Substitutions in a nanobody against a Mesotoga SAM hydroxide adenosyltransferase

The target is a SAM hydroxide adenosyltransferase from an unclassified Mesotoga, and the sequence used here may be just one domain of it. The binding site is a patch of beta strands and their adjoining loops, and the binder is a nanobody (VHH). All structures and effects on binding are computer predictions, with nothing measured in the laboratory.

Target sequence: MLAGIVGAVARIDKYGNVHTNIPMEAVVYAAIEAGDLVYVTMGTTTIMVPFVTTYGDVDRGQPLARYSDAHVLLAINYGNFAKTYGLEVGSPVYMGLVEKGAYKDELEIRHLVRRRKGRLRER

Starting nanobody: EVQLVESGGGLVQAGGSLRLSCVASGISISNLALAWYRQPPGNERDWVATIIGEETYYADSVKGRFTVSRDNAKNTLYLQMNSLEPEDTATYYCWDVNNNIWGQGTLVTVSS

Folding the sequences together gives this model.
Amino acid sequence: MLAGIVGAVARIDKYGNVHTNIPMEAVVYAAIEAGDLVYVTMGTTTIMVPFVTTYGDVDRGQPLARYSDAHVLLAINYGNFAKTYGLEVGSPVYMGLVEKGAYKDELEIRHLVRRRKGRLRER
Amino acid sequence: EVQLVESGGGLVQAGGSLRLSCVASGISISNLALAWYRQPPGNERDWVATIIGEETYYADSVKGRFTVSRDNAKNTLYLQMNSLEPEDTATYYCWDVNNNIWGQGTLVTVSS
């Protein structure tokens, strides 16, 4: 079992996205990659979210984790993560791996669809 | 077995002070991230303060009034609460963030 990662909310942007102080190095050490399912514990609440590369890698209203400025960012696609989960700067967060590659097929499908749309627009 | 036990709660007049303790057993606190949360009557549990290593973090509602600290030799986390207000009335819980373990809470009542 891989150890989880402790961090805190470093900044909340104007969209309510939570920028944590969890550095990319800690995520790599925990063997977490895009397409993995992770847990995020925030006080009494634990959620499971995919670790992804952009906001559009999940449906509207769905939470996600990704990198921003070499740190972990927590967001809800078209939503306010901080307000939804009652976070403020300094709030503790705990993140860890649930399942390797649990979201990998979904991520590939979404990536493929974006490439098709890009090719049609470039015609 | 890891246990956290809070103490030091009670009835205090507005403007007063209390120090809460959270004693850990079955684990050393020296490498843990630890937090205080509080649950006002009829409300959800709200974050109060966190200590990670030597860094401390505070909710805006308690900044300047509350201080979180730890004493590794006594395996104890503290919350010093000054300038207490009736809005601080709550059951206070400590949380071992690393292991997701909570204490059972200590009640603080601040009378006006």

Residues are numbered sequentially along each chain, so nanobody positions do not follow a standard antibody scheme. In the starting model, the nanobody's A33 in CDR1 and I52 in CDR2 rest on target V6, while Y57 in CDR2 covers target A8 and G90. In CDR3, W95 lies against target T41, G43 and P92, V97 meets target V6 and Y94, and N98 makes a backbone hydrogen bond to that tyrosine.

The framework also takes part. Its W47 lies along the target from E88 to P92, Y37 touches target G43 and P92, and R45 and W102 reach the target loop around T44. Framework D60 makes a backbone hydrogen bond to target E88, which brings their negative charges close together. Each trial alters the running best, initially this starting design, and is compared with it.

Trial 1. V97L, in CDR3, has a negative predicted effect. The valine packs against target V6 and Y94, whereas the leucine variant cannot be placed on the target with confidence. Both side chains are hydrophobic, so the likely issue is shape: leucine is longer and branches farther from the backbone, which may not suit this space. V97 stays.

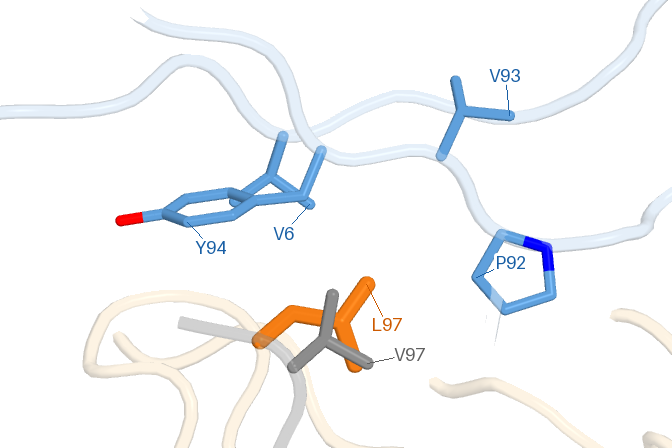
V97L beside target V6, P92, V93 and Y94, with the old side chain in gray, the new one in orange and target residues in blue, as in all the close-ups. These views use one predicted model apiece and draw its polar contacts as dashes; the text follows the consensus of the predictions, so the two can differ.

Trial 2. For I29L, in CDR1, the predicted effect is neutral. Neither residue keeps in contact with the target, and exchanging one hydrophobic isomer for another away from the interface plausibly changes little. The running best keeps I29.

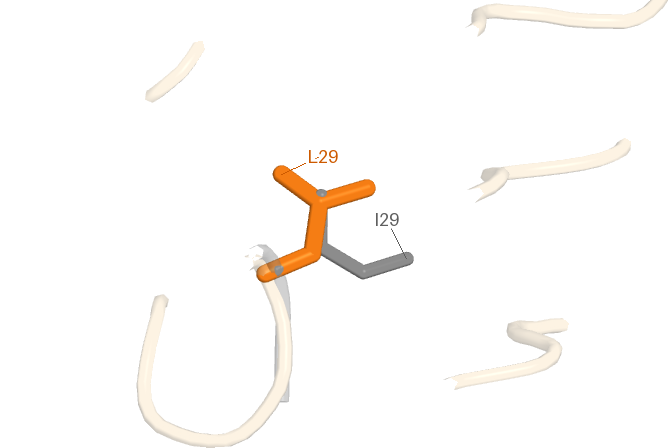
I29L, with no target residue near enough to be drawn.

Trial 3. With T56L, in CDR2, the predicted effect is positive. A small polar side chain becomes a larger hydrophobic one, but neither makes a lasting contact with the target, so the contacts do not explain the gain. An indirect influence on the loop that carries the neighboring Y57 is one possibility. T56L joins the running best.

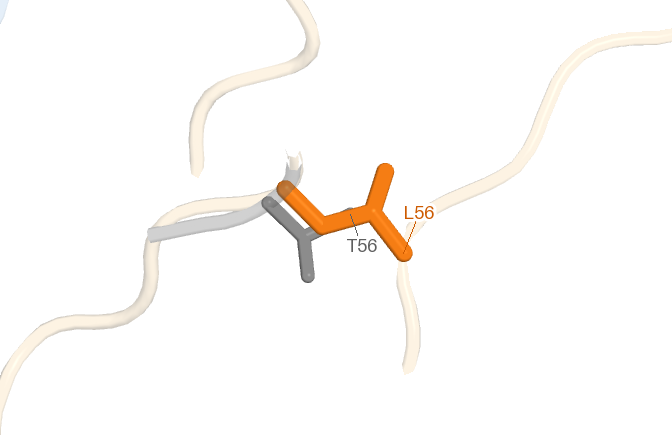
T56L, where no target residue lies within range of the view.

Trial 4. I52R+N100S changes CDR2 and CDR3 together, and the predicted effect is strongly negative. Beforehand, I52 packs on target V6 and N100 only grazes target T41 and G43. Afterward, the model finds no reliable binding arrangement. A long, charged arginine seems a poor partner for a valine, but the serine could also contribute, and the trial cannot separate them. Both substitutions are discarded.

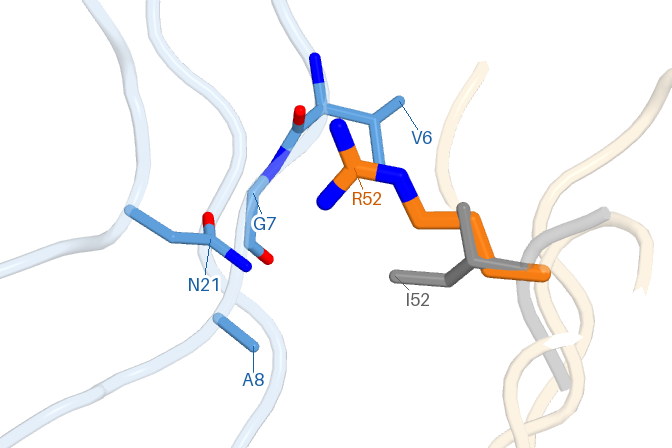
I52R near target V6, G7, A8 and N21, with the variant laid onto the earlier design's pose.

Trial 5. Y57Q, in CDR2, gives a strongly negative predicted effect. The tyrosine lies over target A8 and G90, and with glutamine the placement of the whole nanobody becomes uncertain. Alanine and glycine leave a low surface that a flat ring can cover, and a flexible, polar glutamine probably covers it less well. Y57 is retained.

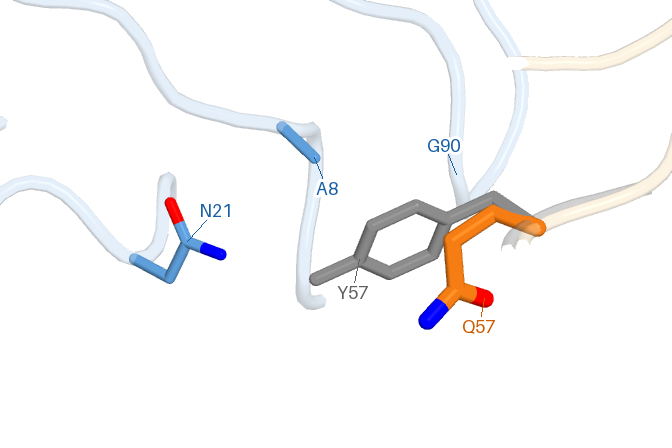
Y57Q near target A8, N21 and G90, with the variant superimposed on the earlier design's pose.

Trial 6. The predicted effect of L34N, in CDR1, is positive. Neither leucine nor asparagine has a steady target contact, so nothing at the interface directly accounts for it. This position usually points into a nanobody's core, and a change there might shift the nearby loops, though a polar residue could also cost folding stability. L34N is carried forward.

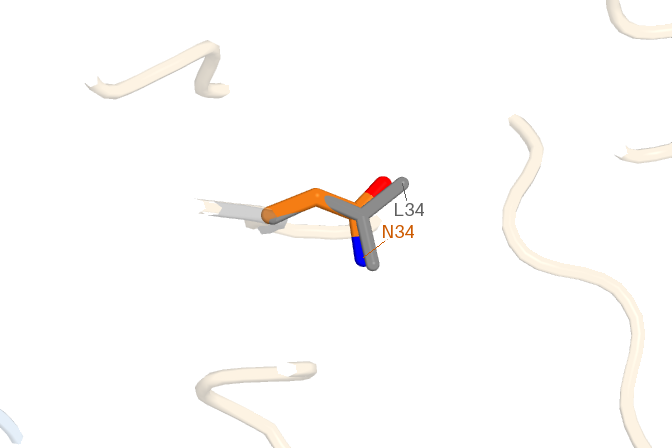
L34N, with no target residue close enough to appear.

Trial 7. N98P, in CDR3, has a positive predicted effect. Where the asparagine makes a backbone hydrogen bond to target Y94, the proline packs against that residue. Proline rings often sit well on aromatic side chains, and proline also restricts the backbone, so better packing and a firmer loop are both plausible reasons. The running best takes on P98.

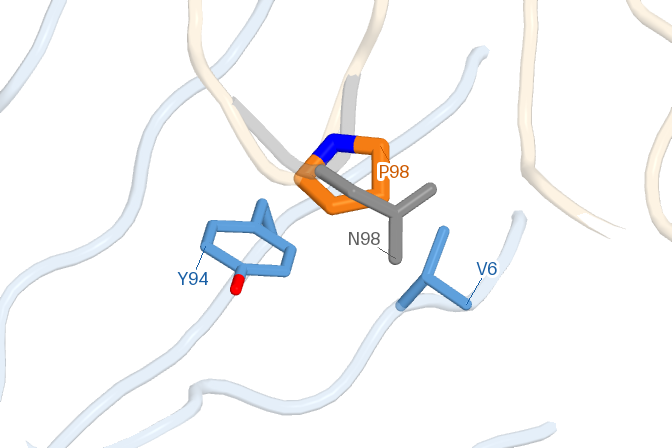
N98P beside target V6 and Y94.

Trial 8. For A33V+A59F, in CDR1 and CDR2, the predicted effect is strongly negative. In the running best, A33 packs on target V6 and A59 lightly brushes target E88. The variant has no dependable docking position. Both substitutions add bulk close to the target, so crowding is a reasonable guess, although either could be responsible. Neither is kept.

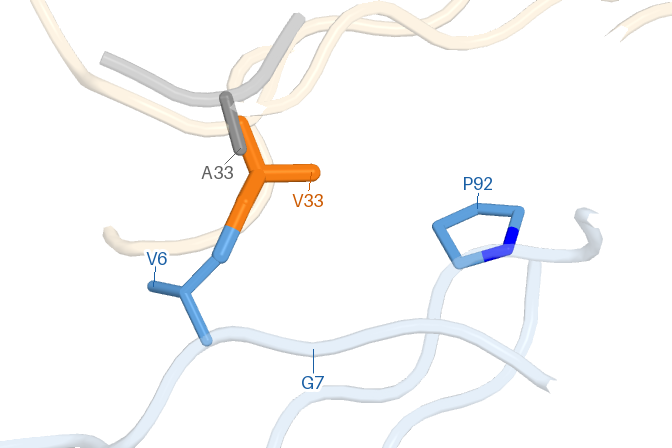
A33V next to target V6, G7 and P92.

Trial 9. W95F, in CDR3, produces a large negative predicted effect. Tryptophan spans target T41, G43 and P92, and the model no longer settles on a complex when phenylalanine replaces it. Being aromatic is evidently not enough here: the larger indole ring may be needed to bridge the target's strand and loop residues. W95 remains.

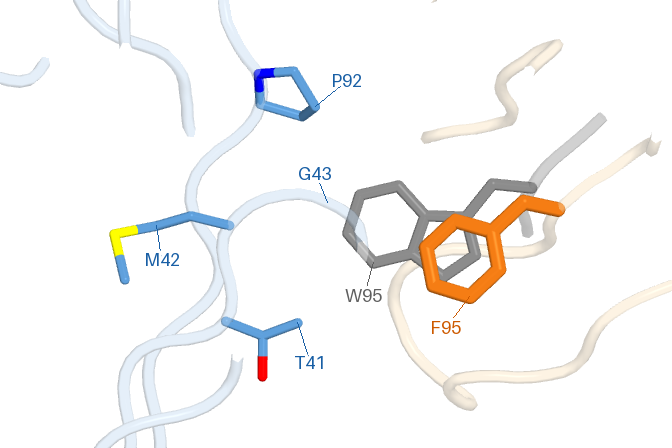
W95F among target T41, M42, G43 and P92.

Trial 10. With N100Q, in CDR3, the predicted effect is strongly negative. The asparagine only skims target T41, G43 and T46, while the longer glutamine packs on target T41 and Y94. Other contacts change too. The nanobody's P98 moves from target Y94 to V6, I52 loses its packing on V6, and Y57 loses a hydrogen bond that it makes to target N21 in the running best. The extra reach appears to win local contact at the price of displacing the rest of the interface, and N100 stays.

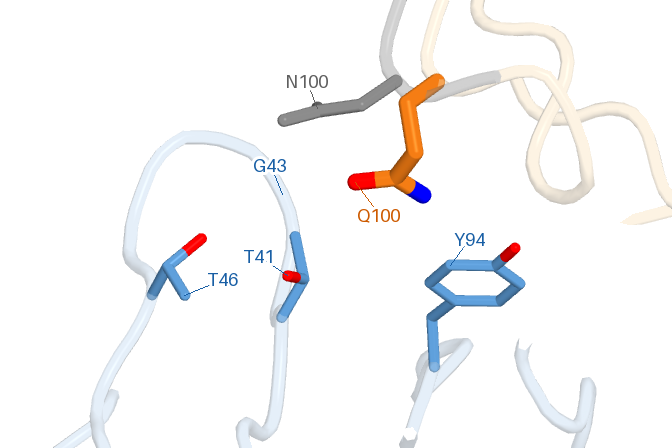
N100Q near target T41, G43, T46 and Y94.

Trial 11. P98D, in CDR3, has a strongly negative predicted effect. Proline packs on target Y94, but the aspartate variant yields no trustworthy model of the complex. Losing the ring is unlikely to be the whole reason, since the similarly sized asparagine supports a bound pose in earlier designs. A negative charge beside target Y94 and V6 may be the added burden. P98 is kept.

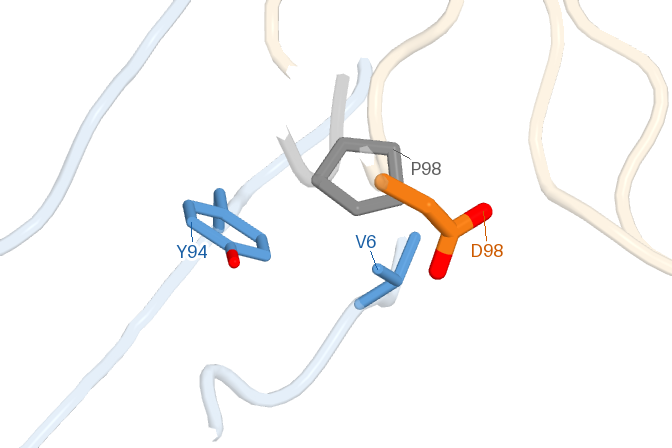
P98D alongside target V6 and Y94.

Trial 12. N31D+A33G alters CDR1, and the predicted effect is positive. Position 31 has no steady target contact with either residue. At position 33, removing the methyl group reduces packing on target V6 to a light touch. Meanwhile, the nanobody's T50 gains a hydrogen bond to the backbone of target G90, and P98 gains packing on target V6. Glycine may let the surfaces settle closer, which would fit the loss seen with A33V+A59F, but neither trial isolates position 33. Both substitutions enter the running best.

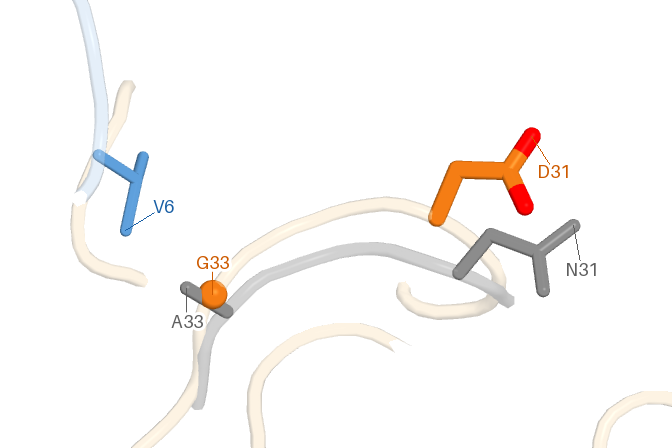
A33G and N31D, with target V6 drawn.

Trial 13. The predicted effect of A59T+N99S, in CDR2 and CDR3, is positive. Alanine hardly reaches target E88, whereas threonine forms a hydrogen bond to it, and the close approach of like charges between nanobody D60 and target E88 disappears. Position 99 makes no steady contact before or after. A small hydroxyl-bearing residue suits a glutamate, making A59T the easier explanation, though N99S may contribute. The pair is carried forward.

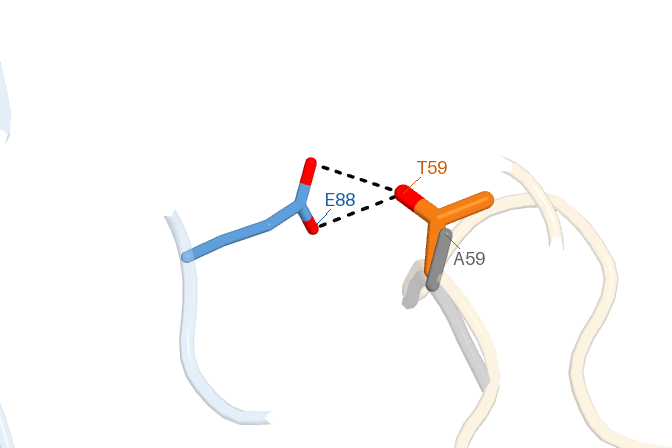
A59T beside target E88.

Trial 14. I52T, in CDR2, has a negative predicted effect. Isoleucine now packs on target V6 and G7, and threonine keeps no lasting contact with the target. The nanobody's V97 picks up packing on target P92, but this does not make up the loss. Threonine shares isoleucine's branching and is shorter and more polar, which suggests that hydrophobic reach matters here. I52 is retained.

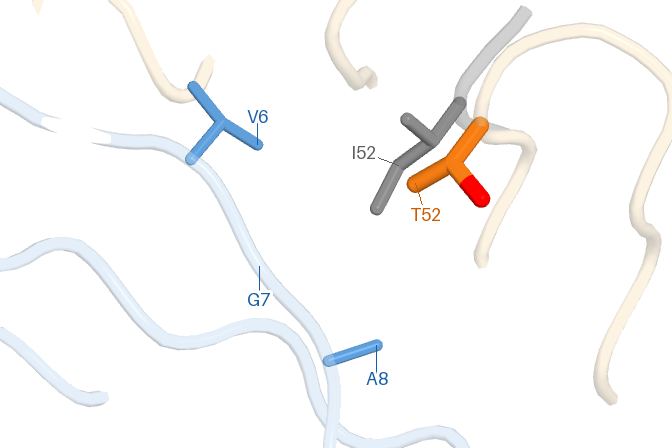
I52T near target V6, G7 and A8.

Trial 15. For I52L+Y57W, both in CDR2, the predicted effect is neutral. Leucine packs on target V6 and G7 as isoleucine does, and tryptophan takes over the tyrosine's contacts with target A8 and G90. V97 again gains contact with target P92. Preserving an aliphatic residue at 52 and an aromatic one at 57 seems sufficient, although opposing effects could be cancelling. The running best is unchanged.

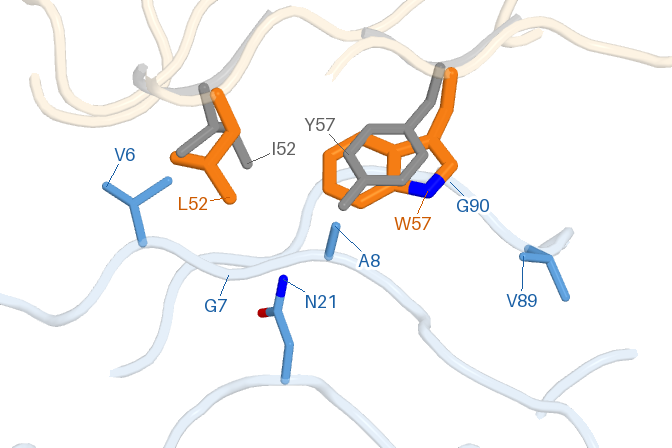
I52L and Y57W with target V6, G7, A8, N21, V89 and G90.

Trial 16. With T50N, in CDR2, the predicted effect is strongly negative. Threonine hydrogen bonds to the backbone of target G90, and the asparagine variant has no convincing bound pose. Asparagine can form hydrogen bonds too, but its amide is bulkier and reaches farther than threonine's hydroxyl, so it probably misses the required geometry. T50 stays.

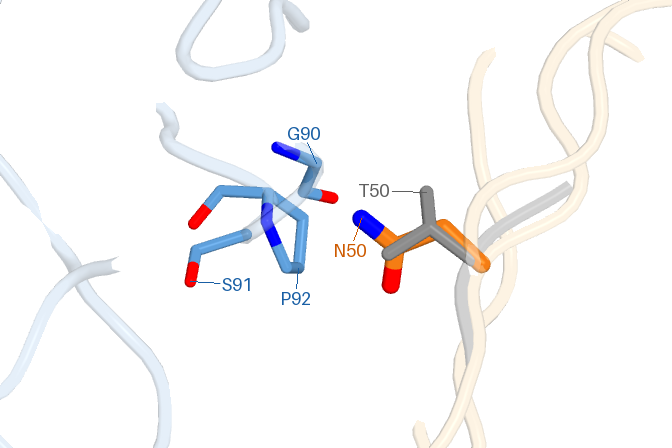
T50N near target G90, S91 and P92, with the variant overlaid on the earlier design's pose.

The best design overall is the one from trial 13, carrying N31D+A33G+L34N+T56L+A59T+N98P+N99S. It is predicted to be far better than the start, and its interface is modelled with confidence. In that model, P98 packs on target V6 and Y94 and also makes a backbone hydrogen bond to Y94.

Final nanobody: EVQLVESGGGLVQAGGSLRLSCVASGISISDLGNAWYRQPPGNERDWVATIIGEELYYTDSVKGRFTVSRDNAKNTLYLQMNSLEPEDTATYYCWDVPSNIWGQGTLVTVSS

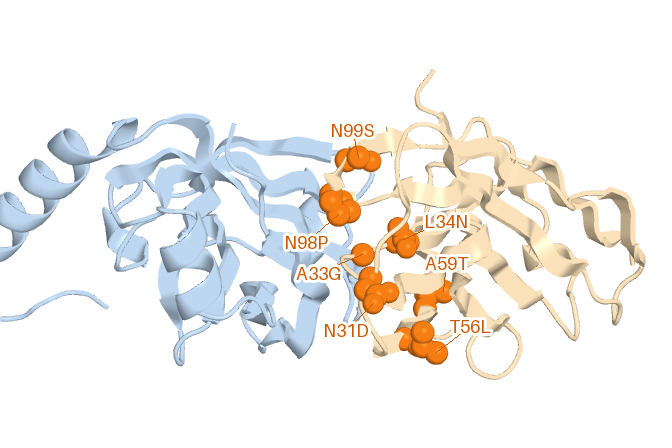
The whole final complex, with the target in pale blue, the binder in pale orange and the side chains that differ from the start as orange spheres.

For this target, the predictions favor closely fitted hydrophobic side chains on the nanobody: tryptophan at 95 over target T41, G43 and P92, and valine at 97 with proline at 98 against target V6 and Y94. They also favor isoleucine at 52 on target V6 and G7 and tyrosine at 57 over target A8 and G90, with leucine and tryptophan tolerated as a pair. Framework Y37, R45, W47 and W102 complete the modelled interface, though no trial varies them.

The favored polar contacts come from threonines, at 50 for the backbone of target G90 and at 59 for target E88. Glycine is favored at 33, but the evidence for positions 33 and 59 comes only from paired substitutions. N34 and L56 help for reasons the contacts do not reveal. The predictions argue against longer side chains at 50, 97 and 100, a smaller ring at 95, a charge at 98, polar replacements at 52 and 57, and adding bulk at 33 and 59 together.